Designing an antibody Fv against an ASCH domain-containing protein

The target is an ASCH domain-containing protein: MDKQSNVIGFAPNLVPLIKKGTKTLTYRVGDKYGYLKVGDKILFKNSENNKVVGELEITETNWTTFKDLPIDRQGHEIYPSKQAQKDTFKKYYKQDIKDNEPILVLGFKLLTLQKGN

The starting Fv, numbered sequentially along each chain, is: VH: DVQLQESGPSLVKPSQTLSLTCSVTGDSISNWYWSWIRKFPGNRLEYMGYVLNNGNAYYNPSLKSRISITRDTSKNQYYLDLNSVTTEDTATYYCANLNLDYWGQGTLVTVSA VL: DIVLTQSPATLSVTPGNSVSLSCRASQSIKFVLHWYQQKSHESPRLLIKFASQLMSGIPSRFSGSGSGTDFTLSINSVETEDFGMYFCQQAYQQPWTFGGGTKLEIK

All structures and binding changes here are computed predictions, not measurements.

Round 1 tries light-chain K30P/K49R. K30 hydrogen-bonds to target N62 and the W63 backbone and rests against W63, while K49 forms a salt bridge with target D31. The predicted change in binding is a large decrease, so the starting design remains the running best. The complex cannot be modelled reliably. Proline lacks lysine's hydrogen-bonding groups and may distort the loop, but arginine could share the blame.

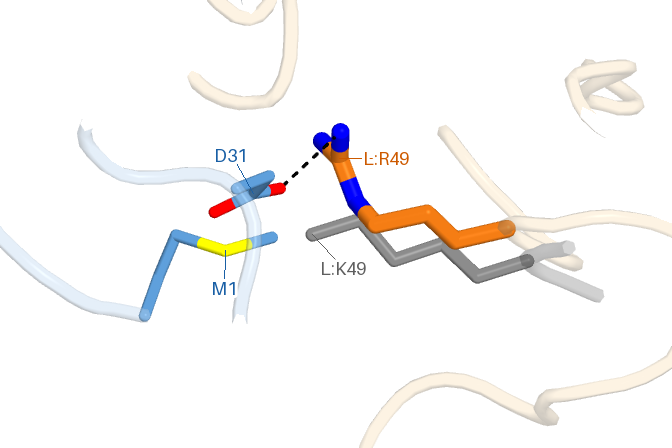
Light-chain K49R, with the old side chain gray, the new one orange, and target M1 and D31 blue. The close-ups each come from a single predicted structure, whose polar contacts are dashed; the text goes by what most predictions agree on, which may be fewer bonds.

Round 2 makes heavy-chain N54Q, where the asparagine only grazes target S5 and N6. In the model, binding appears essentially unaffected, and the mutation is set aside. The longer amide finds no lasting partner, and light-chain Q94 loses touch with target K37 at little apparent cost.

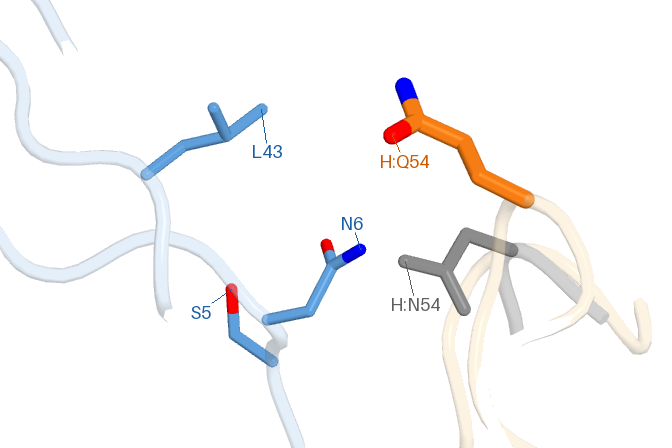
Heavy-chain N54Q with target S5, N6 and L43.

Round 3 tests light-chain K30M, replacing the lysine that bonds to target N62 and W63. Predicted binding deteriorates, and the lysine stays. Methionine still lies against W63 but makes no hydrogen bonds, which suggests that lysine's polar tip matters. A new contact between heavy-chain Y102 and target M1 does not compensate.

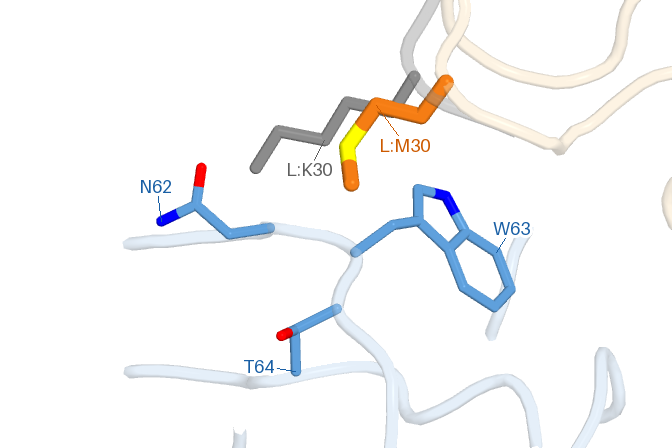
Light-chain K30M with target N62, W63 and T64.

Round 4 combines heavy-chain Y50L with light-chain F31T. The tyrosine touches target Y35, and the phenylalanine covers target W63, T64, T65 and P102. As a result of the pair, computed affinity falls sharply, and both are dropped. No dependable structure emerges. Losing broad aromatic surfaces is a plausible cause, though the two effects cannot be separated.

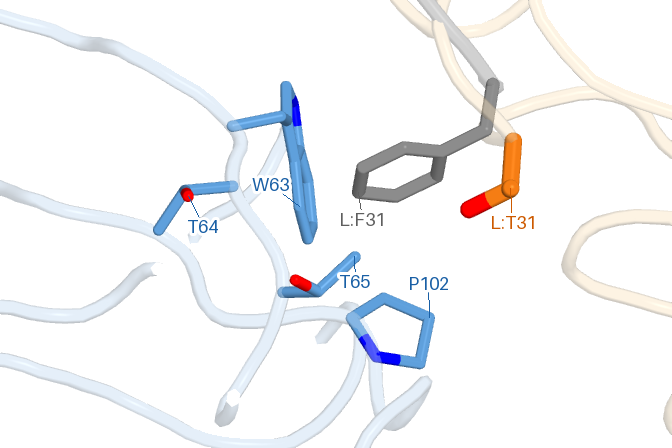
Light-chain F31T with target W63, T64, T65 and P102.

Round 5 examines heavy-chain N99H, at an asparagine bonded to the backbone of target D31. Modelled binding is about the same, so the running best stands. Histidine keeps that bond, adds one to target Q4, and presses against Q4, D31 and K32. The contacts do not explain why this brings no gain.

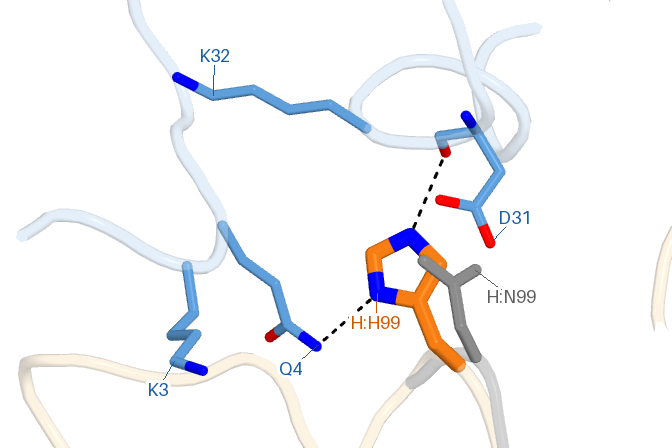
Heavy-chain N99H with target Q4, D31 and K32.

Round 6 introduces light-chain Q94H, where glutamine leans on target K37. With this mutation, the Fv is expected to bind more tightly, and it becomes the running best. Histidine retains the K37 contact and hydrogen-bonds to the backbone of target Y35, while heavy-chain Y102 reaches target M1. The ring probably helps by presenting a polar group in a well-defined orientation.

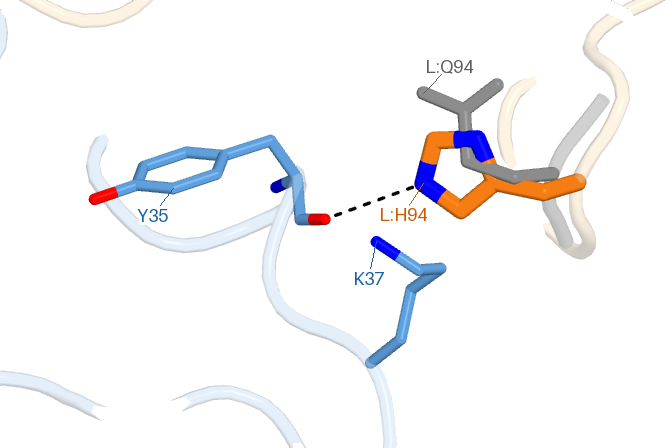
Light-chain Q94H with target Y35 and K37.

Round 7 makes heavy-chain Y50I, at the tyrosine beside target Y35. The computed effect on binding is a decrease, and the mutation is discarded. Isoleucine has no persistent contact with the target, probably because its short, branched side chain cannot span the distance the ring does.

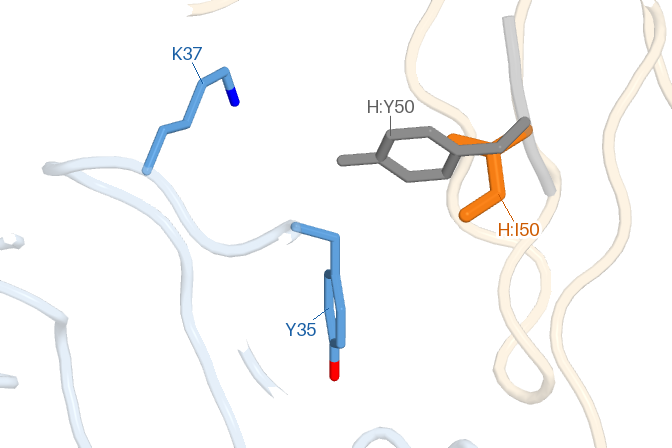
Heavy-chain Y50I with target Y35 and K37.

Round 8 tries heavy-chain N31Q, at a residue whose backbone hydrogen-bonds to that of target Q4. Modelling suggests that binding is little changed, and asparagine is retained. Glutamine merely brushes target K3 and Q4, so the backbone bond seems dispensable in this design.

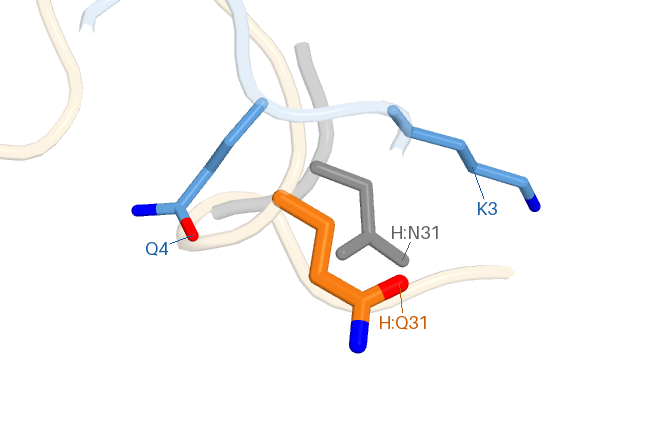
Heavy-chain N31Q with target K3 and Q4.

Round 9 tests light-chain H94E/W96L. H94 bonds to the target Y35 backbone and touches K37, while W96 sits against Y35. Predicted binding deteriorates greatly, and neither mutation is kept. Glutamate forms a salt bridge with K37, but both positions let go of Y35, as does heavy-chain Y50. Packing is also lost between heavy-chain Y102 and target M1, and between light-chain K30 and target W63. A new charge pair apparently cannot pay for dismantling the aromatic cluster around Y35.

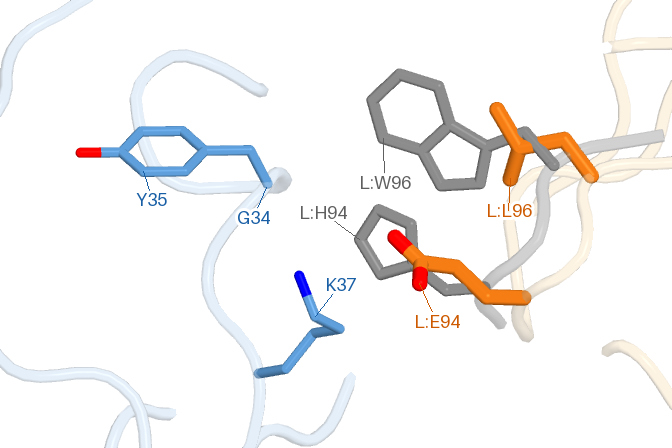
Light-chain H94E/W96L with target G34, Y35 and K37.

Round 10 brings in heavy-chain N97V/N99S. N97 has no regular target partner, and N99 bonds to the target D31 backbone. Computed affinity holds, and the running best is unchanged. Neither new residue engages the target steadily, and light-chain H94 trades its bond to target Y35 for packing. The bond to D31 thus seems to contribute little.

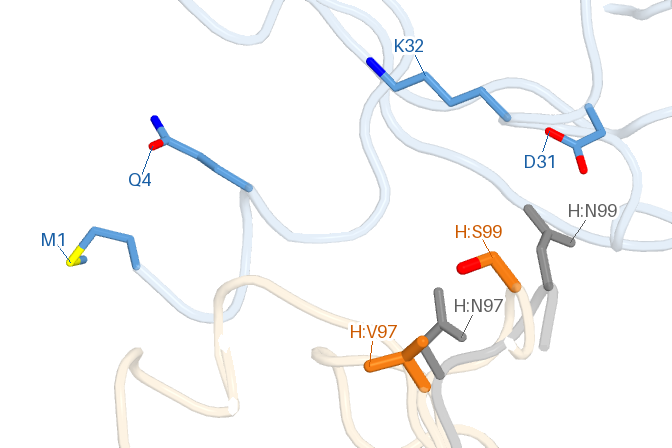
Heavy-chain N97V/N99S with target M1, Q4, D31 and K32.

Round 11 examines heavy-chain N54S with light-chain F50Y. The asparagine skims target N6, and the phenylalanine lies across target G30, D31, W63 and P102. Modelled binding is diminished, and the pair is rejected. Serine likewise skims N6, but tyrosine loses G30, and light-chain K30 stops packing against W63. The added hydroxyl may fit poorly here, although neither mutation is tested alone.

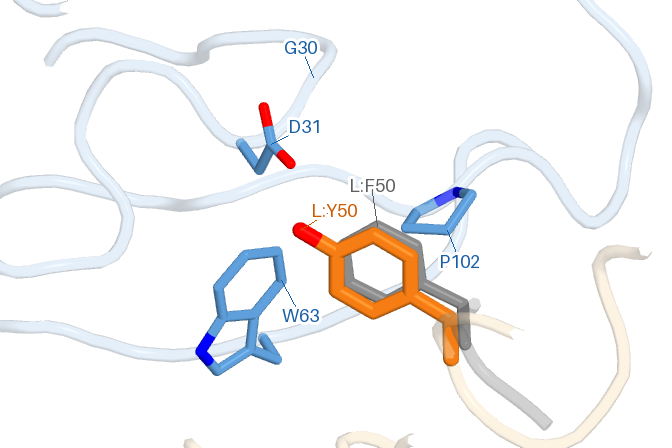
Light-chain F50Y with target G30, D31, W63 and P102.

Round 12 makes heavy-chain Y33H. The tyrosine contacts target Q4, S5, N6 and Y35, with hydrogen bonds to Y35 and the S5 and N6 backbone. With histidine, the Fv is predicted to bind more strongly, and the mutation joins the running best. The smaller ring keeps the packing but gives up those bonds. Meanwhile, heavy-chain Y50 bonds to the target Y35 backbone, and heavy-chain N53 bonds to the target Q4 backbone and touches S5. Less bulk may let these neighbours settle closer.

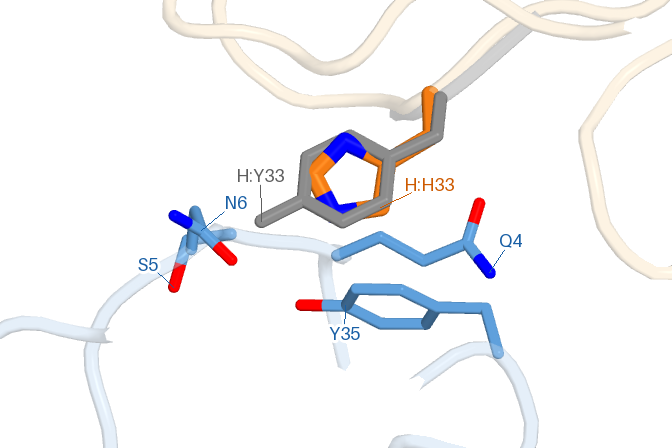
Heavy-chain Y33H with target Q4, S5, N6 and Y35.

Round 13 pairs heavy-chain N54D with light-chain Q53F. The asparagine hardly reaches target N6, and the glutamine rests on target P102. The predicted change in binding is an increase, and both mutations are carried forward. Aspartate packs against N6 and hydrogen-bonds to it, while phenylalanine spreads over target N100, E101 and P102. Heavy-chain N53 loses its bond to target Q4. A stronger hydrogen-bond acceptor, an aromatic face against proline, or both could account for the gain.

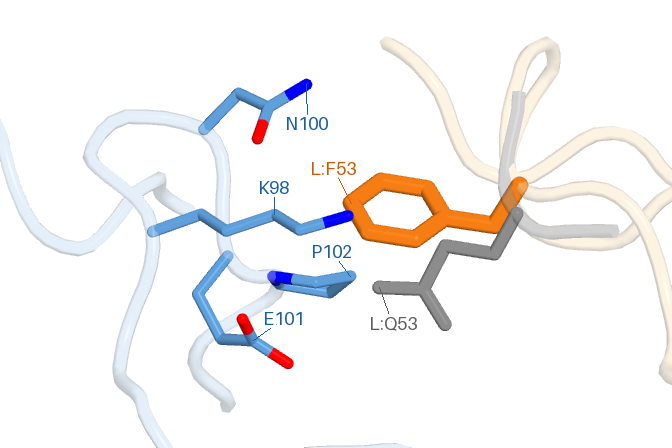
Light-chain Q53F with target K98, N100, E101 and P102.

Round 14 tries light-chain K30Y/F50M. K30 bonds to target N62 and W63, and F50 covers target G30, D31, W63 and P102. In the model, the pair appears to impair binding, so it is left behind. Tyrosine makes only glancing contact with W63, and methionine misses G30. The lost hydrogen bonds echo round 3, though losing the flat ring may also matter.

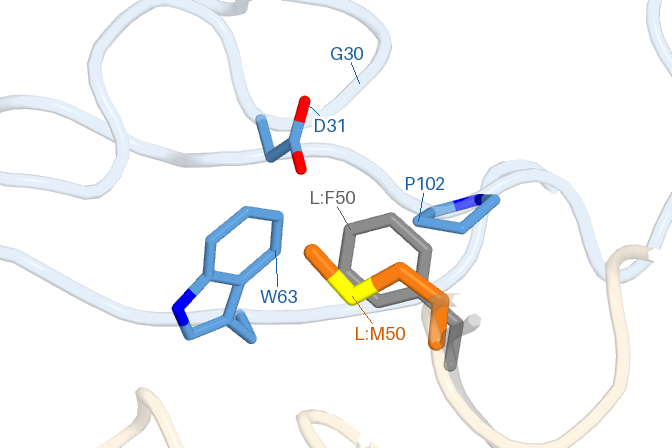
Light-chain F50M with target G30, D31, W63 and P102.

Round 15 tests light-chain F50I/Y92S. Both original rings touch target W63, and F50 also meets target G30, D31 and P102. Predicted binding deteriorates severely, and the running best stands. The Fv's placement is too uncertain to assign contacts, but stripping aromatic partners from W63 is a likely cause.

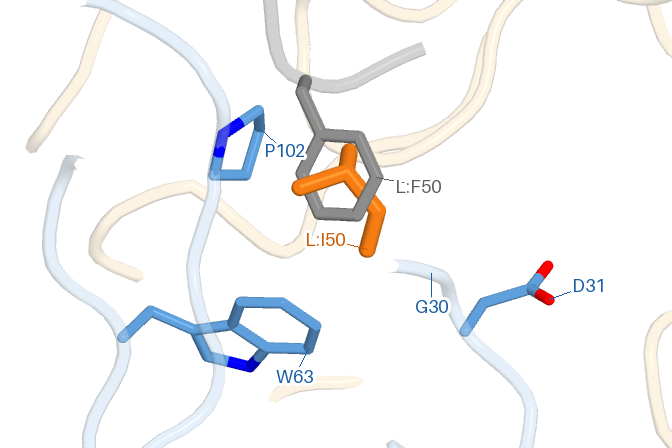
Light-chain F50I with target G30, D31, W63 and P102.

Round 16 makes heavy-chain S30T, at a serine in faint contact with target Q4. Computed affinity stays about level, and serine is kept. Threonine is just as peripheral, so its extra methyl group probably has nothing to pack against.

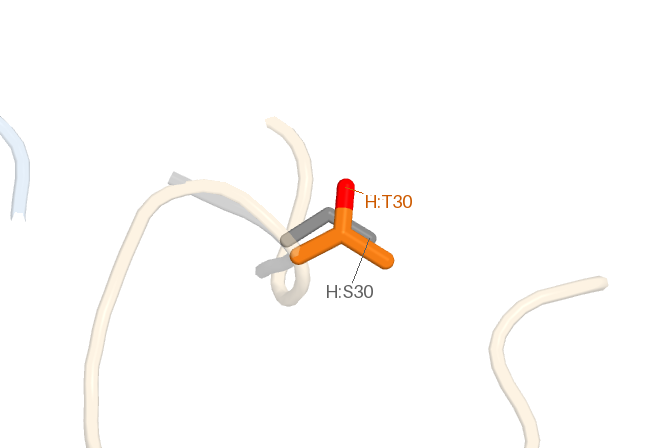
Heavy-chain S30T, with no target residue near enough to be drawn.

Round 17 examines heavy-chain L52F, where leucine sits against target N6 and Y35. Modelled binding is diminished, and the mutation is not adopted. Phenylalanine touches the same residues, but heavy-chain D27 loses a salt bridge to target K3, and heavy-chain N31 loses its K3 packing and its backbone bond to target Q4. The larger ring may nudge the target's N-terminal segment away.

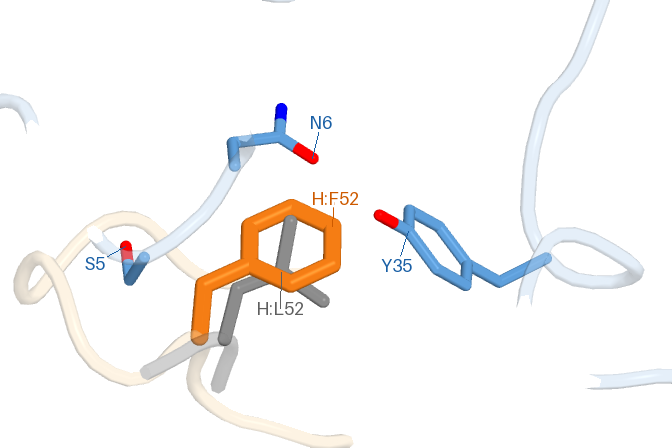
Heavy-chain L52F with target S5, N6 and Y35.

The best design overall carries heavy-chain Y33H/N54D and light-chain Q53F/Q94H. Its interface is modelled with confidence, and it is predicted to bind far better than the start. Its sequence is: VH: DVQLQESGPSLVKPSQTLSLTCSVTGDSISNWHWSWIRKFPGNRLEYMGYVLNDGNAYYNPSLKSRISITRDTSKNQYYLDLNSVTTEDTATYYCANLNLDYWGQGTLVTVSA VL: DIVLTQSPATLSVTPGNSVSLSCRASQSIKFVLHWYQQKSHESPRLLIKFASFLMSGIPSRFSGSGSGTDFTLSINSVETEDFGMYFCQQAYQHPWTFGGGTKLEIK

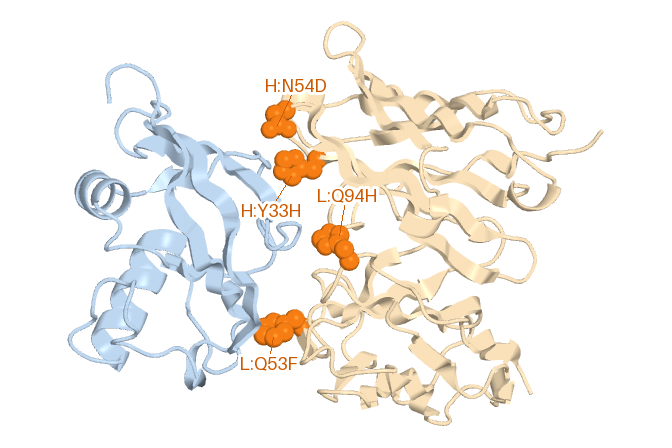
The final complex, with the target pale blue, the binder pale orange, and side chains that differ from the start as orange spheres.

The predictions favor a binder that surrounds target W63 and Y35 with aromatic side chains. Around W63, these are light-chain F31, F50 and Y92, supported by the hydrogen-bonding lysine at light-chain 30. Nearby, the best design keeps light-chain K49 paired with target D31 and places light-chain F53 over target N100 to P102. Around Y35, the favored set is heavy-chain Y50, light-chain W96 and a histidine at light-chain 94 that can bond to the backbone. Apart from light-chain 30 and 94 and heavy-chain 50, these preferences rest on paired mutations and are less certain individually.

Along the target's N-terminal segment, the predictions favor moderate size: histidine at heavy-chain 33, leucine at heavy-chain 52, and possibly aspartate at heavy-chain 54 to engage target N6. The mutations tried at heavy-chain 30, 31, 97 and 99 make little predicted difference. The changes to avoid are replacing the rings around W63 and Y35 with smaller nonaromatic side chains, giving up the hydrogen bonds of light-chain K30, adding a bulky ring at heavy-chain 52, and trading the packing around Y35 for a salt bridge.